The target is an archaeal medium-chain acyl-CoA ligase: MPDGRIRILDRVDDTIKSGGEWIPSSILESIIVDTTTVANAAVLGKPDDEWGEGPVAAVTPVDDTFEKESVYDQLTKAVEKGQINDWWIPDEIFTLDELPLTSTSKIQKETLRERLDLKHS

The starting nanobody, numbered sequentially rather than by an antibody scheme: QVQLVESGGGLVQAGGSLRLSCAASGLTLSDYNLGWFRQAPGKEREFVAAIFRAGYPLYADSVKGRFTISRDNSKNTQYLQMNSLKPEDTAVYYCAAGRRFGYSSEERYSYWGQGTQVTVSS

Here is the predicted structure of the unmutated complex.
Amino acid sequence: MPDGRIRILDRVDDTIKSGGEWIPSSILESIIVDTTTVANAAVLGKPDDEWGEGPVAAVTPVDDTFEKESVYDQLTKAVEKGQINDWWIPDEIFTLDELPLTSTSKIQKETLRERLDLKHS
Amino acid sequence: QVQLVESGGGLVQAGGSLRLSCAASGLTLSDYNLGWFRQAPGKEREFVAAIFRAGYPLYADSVKGRFTISRDNSKNTQYLQMNSLKPEDTAVYYCAAGRRFGYSSEERYSYWGQGTQVTVSS
């Protein structure tokens, strides 16, 4: 799998630190996008007074059949299979019409954090 | 002093319903991830349900569709509504609260209730 090296490609601002642990946003994004009703996904850090940050997700649905439950089913199955830890699961999922993209179709996470009011220190 | 106190356990016939309550003092439940665990005699304590601080509920596969976790912030109380009960649901049920992320492992929770017995007869 060519993208099995996701953590090497993560930028520092794409990494979430929660309670002294690093959460790889790219792995979570891959699992969320495997949900057939999800078109695109971004996992971001949300400020947390005790733990520094906690993970949240923003998704764009393929169509009106999307339900957040489908994303959590994929994530909890991944926990059960030992693919991710349960503390990596985003505790909020924002449903958006679109994600901000660069000219190379990369998600502009700094813009997305601003739109979702997640940049507070 | 933090306290979590469960109530609502008892004896019920298979197919019946019970509602467990967990009243908190010394902490504000809306600031915590909340959980329910259960332990049958001779078995390890197992995850039943959780509700994230932000409000999304998660369930063990064995109870999904039958149990509903909720909270009432005005009463500083969480609930577990248990429907379509089966003899294998017989256990002591514990409520829990924690600020660590995660939902299914006991170490994610800092505060625990004393437990309430649920017995489901065939």

All structures and binding effects here are computed, and none has been tested at the bench.

Round 1 tries R53H+S105V, and the predicted consequence is weaker binding. The binder's Arg53, in CDR2, forms a salt bridge with target Asp48, while Ser105 in CDR3 only grazes target Asp86. A shorter, mostly neutral histidine probably gives up that bridge, but the variant has no reliable pose to check. The starting design remains the baseline.

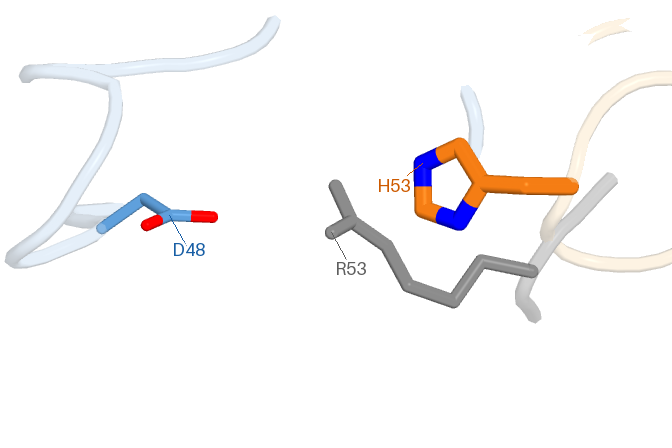
R53H beside target Asp48, with the old side chain gray, the new one orange and the target blue. Each close-up shows one of several predicted models, with close polar atoms joined by dashes; the text counts only contacts that most of the models share.

In round 2, grafting Y56L+Y103W onto the baseline loosens its modeled grip. The binder's Tyr56 rests against target Tyr72, and its Tyr103 lies on target Asp86 and Ile89, with a backbone hydrogen bond to Asp86. Leucine removes one ring and tryptophan enlarges the other. Either could spoil the fit, and the mutant's placement is too uncertain to say which.

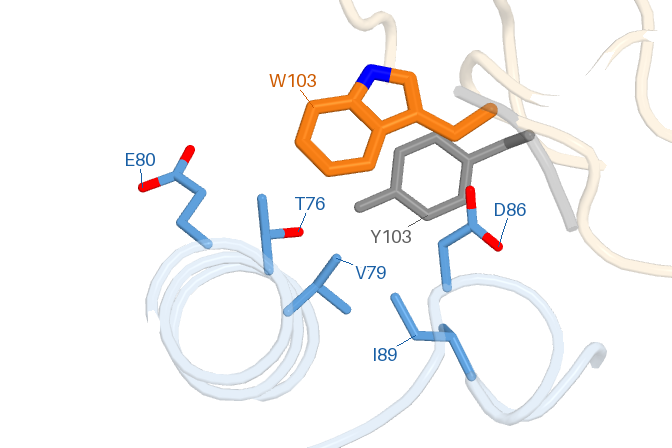
Y103W among target Thr76, Val79, Glu80, Asp86 and Ile89.

As for S104K in round 3, the nanobody is predicted to bind better. Lysine keeps the backbone hydrogen bond to target Asp86 and trades serine's additional hydrogen bond for packing against that residue. A positive charge plausibly suits this acidic spot. Nearby, binder Tyr103 reaches target Thr76, and binder Arg100 leaves target Trp51 for a salt bridge with Asp91, close to the like-charged Lys46. S104K joins the baseline.

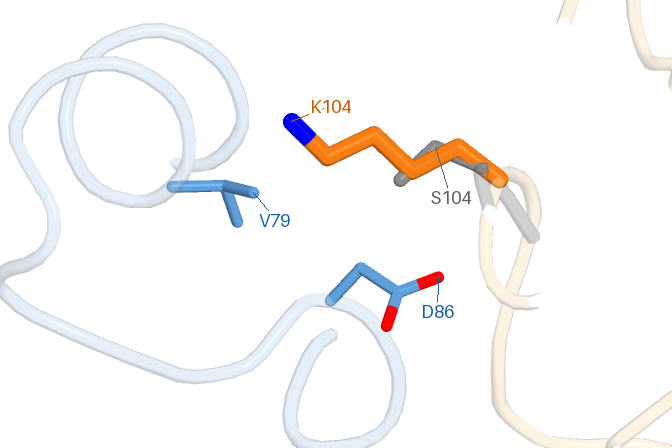
S104K with target Val79 and Asp86.

Round 4, R108D: predicted binding deteriorates sharply. The binder's Arg108 lies against target Trp51 and Trp87, and aromatic faces are good partners for arginine's flat, positive tip. Aspartate is short and negative, which may explain why no convincing complex emerges.

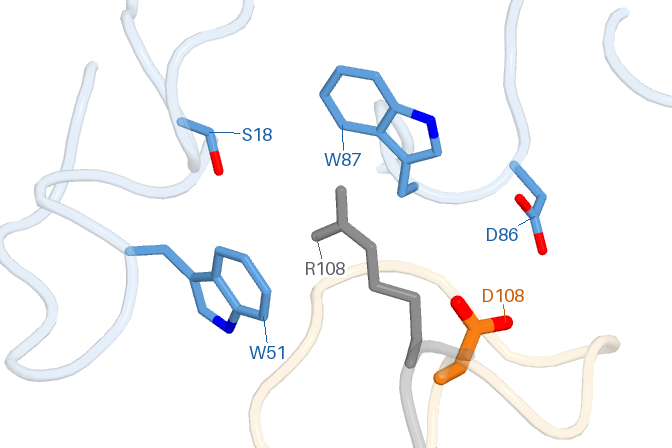
R108D with target Ser18, Trp51, Asp86 and Trp87.

Round 5 brings Y103T, and the computed result is much weaker binding. In the baseline, binder Tyr103 covers target Thr76, Val79, Asp86 and Ile89. Threonine is presumably too small to span that patch, and the variant cannot be placed with confidence.

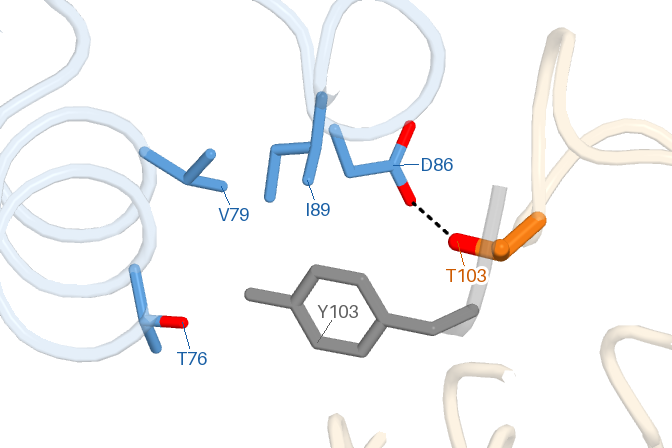
Y103T with target Thr76, Val79, Asp86 and Ile89.

Adding Y103R+S105G in round 6 greatly loosens the predicted grip. Arginine puts a charge where the binder's ring meets the nonpolar Val79 and Ile89 of the target. Glycine removes the hydroxyl of binder Ser105, which now hydrogen bonds to target Asp86. Both are plausible costs, though there is no dependable pose to inspect.

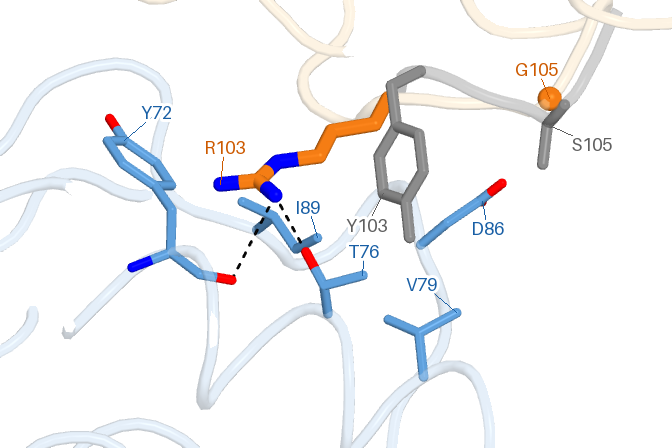
Y103R+S105G with target Tyr72, Thr76, Val79, Asp86 and Ile89.

With L58I+S110D in round 7, the nanobody ends up binding worse in the model. Its Ile58 touches target Thr76 as leucine does, and its Asp110 has no lasting contact where serine brushes target Glu50. Elsewhere, binder Arg100 moves from target Asp91 and Lys46 back to Trp51, and binder Phe101 loses target Asp48. Repulsion between the new aspartate and Glu50 is possible, but neither mutation is tested alone.

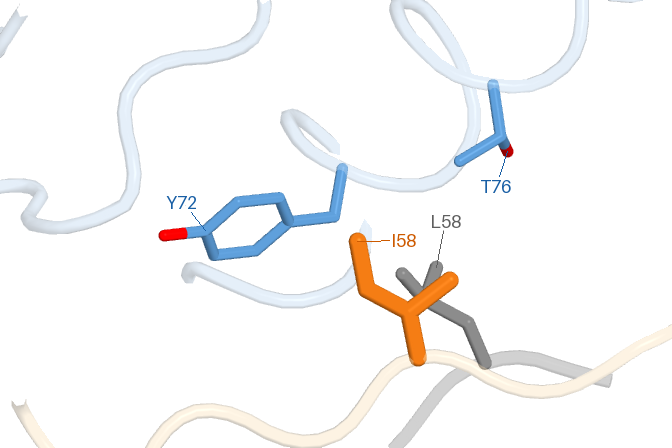
L58I with target Tyr72 and Thr76.

Round 8, Y56D+S105Y: modeled binding falls far below the baseline. The binder's Tyr56 sits against target Glu69 and Tyr72, so aspartate would remove ring packing and bring two acids together. At binder position 105, a bulky ring replaces a small hydrogen-bonding partner of target Asp86. These remain suspicions, since the binding mode is unresolved.

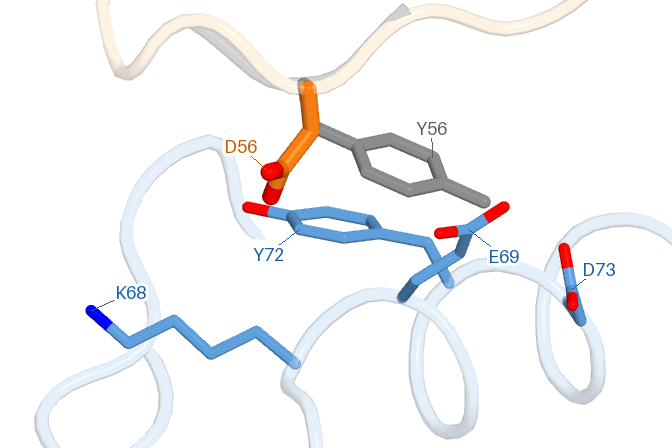
Y56D laid onto the earlier design's pose, with target Lys68, Glu69, Tyr72 and Asp73.

Round 9 tests F52W+K104R, and the expected consequence is weakened binding. Binder Trp52 meets the same target residues as phenylalanine, Tyr72 and Ile89, so the larger ring finds no new partner. Binder Arg104 keeps the backbone hydrogen bond to target Asp86 but loses lysine's packing. Positive charge alone may not be enough there, although the tryptophan could equally be responsible.

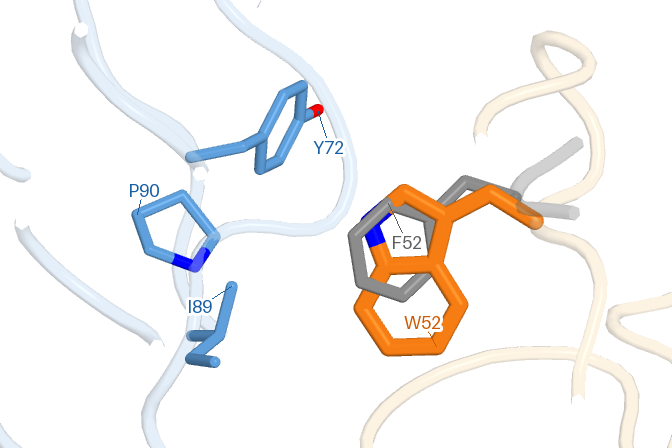
F52W with target Tyr72, Ile89 and Pro90.

Putting R100G+Y103I on the baseline in round 10 loosens its computed grip drastically and leaves no trustworthy pose. Glycine cannot make the salt bridges from binder Arg100 to target Asp48 and Asp91, and it may make CDR3 floppier. Isoleucine keeps binder position 103 hydrophobic but lacks the broad ring that spans the target from Thr76 to Ile89.

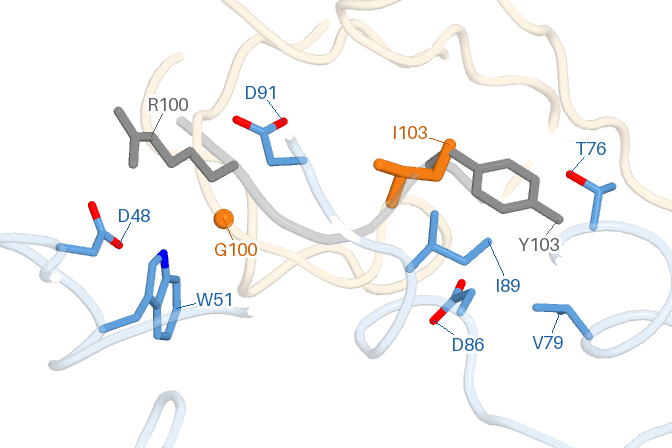
R100G+Y103I with target Asp48, Trp51, Thr76, Val79, Asp86, Ile89 and Asp91.

As for L58E+R108F in round 11, predicted binding ends up far worse. Glutamate replaces the binder's nonpolar contact with target Thr76 by a charge, on an already acidic helix. Phenylalanine could in principle stack on target Trp51 and Trp87, but it lacks arginine's charge and reach. The model finds no settled arrangement, and the two effects cannot be separated.

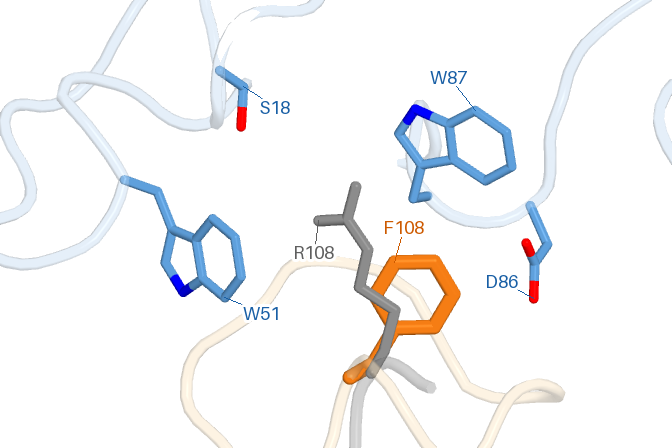
R108F with target Ser18, Trp51, Asp86 and Trp87.

Round 12, L58I+R100S: predicted binding improves over the baseline. Binder Ile58 keeps the contact with target Thr76. Binder Ser100 settles against target Trp51, giving up arginine's bridges to Asp48 and Asp91 but also escaping Lys46. Relief of that repulsion may help, yet the contacts do not fully explain the gain: binder Phe101 also loses target Asp48 and Trp51, and binder Tyr103 loses target Thr76. Both mutations are carried forward alongside S104K.

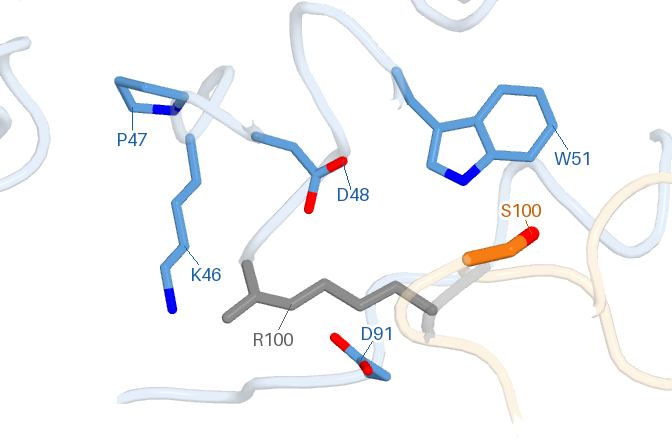
R100S with target Lys46, Asp48, Trp51 and Asp91.

Round 13 introduces F101I+S105T, and the modeled consequence is much stronger binding. Binder Phe101 lies on target Gly54, Pro55 and Asp91, whereas isoleucine sits against Ile89 and Asp91 and gains a backbone hydrogen bond to the latter. Binder Thr105 retains serine's hydrogen bonds to target Asp86 and adds contact with Trp87, plausibly through its extra methyl group.

In CDR2, Phe52 gains target Thr76 and Tyr56 gains target Asp73, while Arg53 moves away from target Lys46 and loses its packing against Glu92. The two branched side chains may seat the whole nanobody better, though neither can be credited alone. Both enter the baseline.

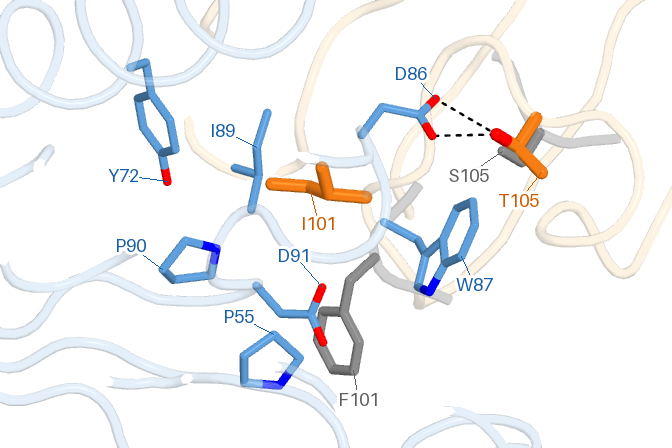
F101I+S105T with target Pro55, Asp86, Trp87, Ile89 and Asp91.

In round 14, grafting on F52H+R108K severely loosens the predicted grip, and the pose becomes uncertain. Histidine is more polar than binder Phe52, which leans on target Tyr72 and Thr76. Binder Arg108 now hydrogen bonds to target Ser18, including its backbone, while lying against Trp51 and Trp87. Lysine keeps the charge but probably cannot do both jobs.

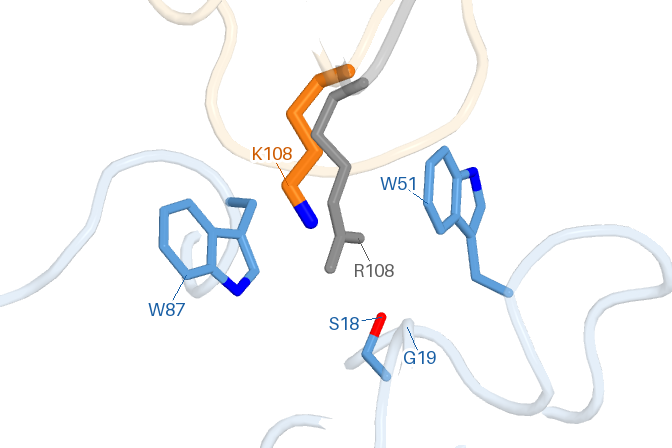
R108K laid onto the earlier design's pose, with target Ser18, Gly19, Trp51 and Trp87.

With Y56R+Y103L in round 15, the nanobody is expected to bind far worse. Its Tyr56 now nestles among target Glu69, Tyr72, Asp73 and Thr76, hydrogen bonding to Asp73 and Thr76. Arginine suits those acids in charge but perhaps not in shape, and leucine removes the ring over target Asp86 and Ile89. No clear pose shows which matters more.

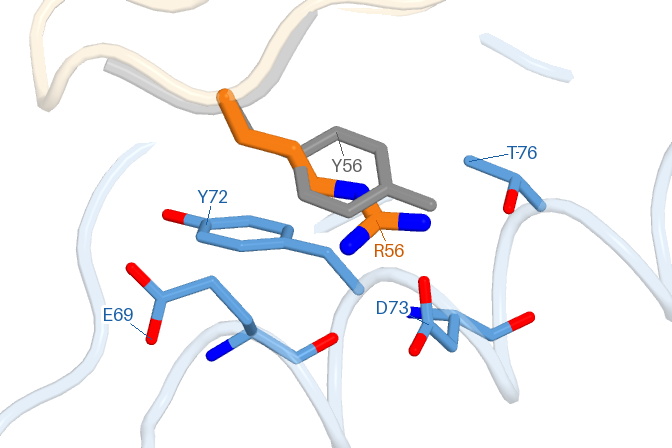
Y56R laid onto the earlier design's pose, with target Glu69, Tyr72, Asp73 and Thr76.

Round 16, Y103S: computed binding drops steeply versus the baseline, with no well-defined complex. Serine could still offer the backbone hydrogen bond to target Asp86, so the likely loss is the ring's packing against Asp86 and Ile89, as with threonine earlier.

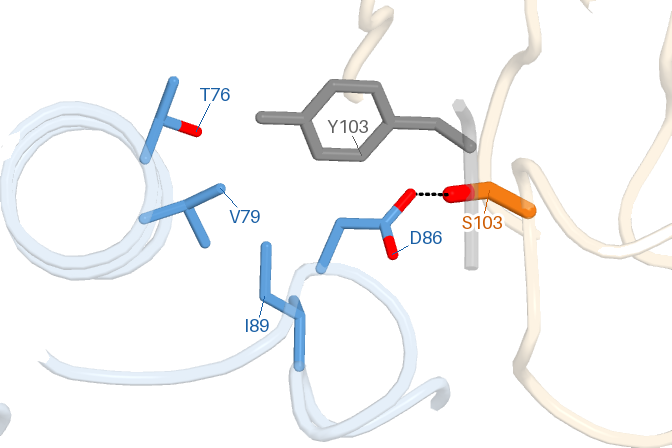
Y103S with target Thr76, Val79, Asp86 and Ile89.

The best design overall carries L58I+R100S+F101I+S104K+S105T and is predicted to bind far better than the start: QVQLVESGGGLVQAGGSLRLSCAASGLTLSDYNLGWFRQAPGKEREFVAAIFRAGYPIYADSVKGRFTISRDNSKNTQYLQMNSLKPEDTAVYYCAAGRSIGYKTEERYSYWGQGTQVTVSS

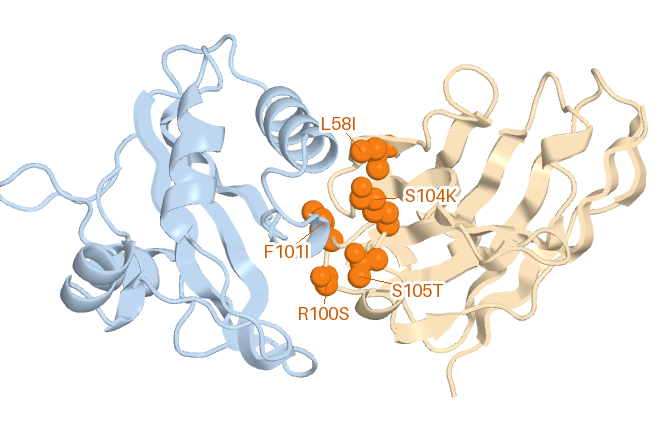
The final complex, with the target pale blue, the binder pale orange and the side chains that differ from the start as orange spheres.

The predictions favor a binder that holds two neighboring surfaces. Against the target helix bearing Tyr72 and Thr76, they favor aromatic Phe52 and Tyr56 in CDR2, with a nonpolar residue at 58. Along the target stretch from Asp86 to Asp91, they favor a branched hydrophobic Ile101, the ring of Tyr103, a positive Lys104 and a small, hydrogen-bonding Thr105, all making backbone hydrogen bonds. Binder Arg108 lies against target Trp51 and Trp87, and a small serine serves at binder position 100. The binder's Arg53 and Lys64 pair with target Glu92 and Glu80, respectively.

The clearest things to avoid, judging by single mutations, are a small polar residue in place of binder Tyr103 and an acid in place of Arg108. The paired mutations are less decisive, but they suggest keeping both residues and the CDR2 aromatics as they are, and adding no negative charge opposite this largely acidic surface.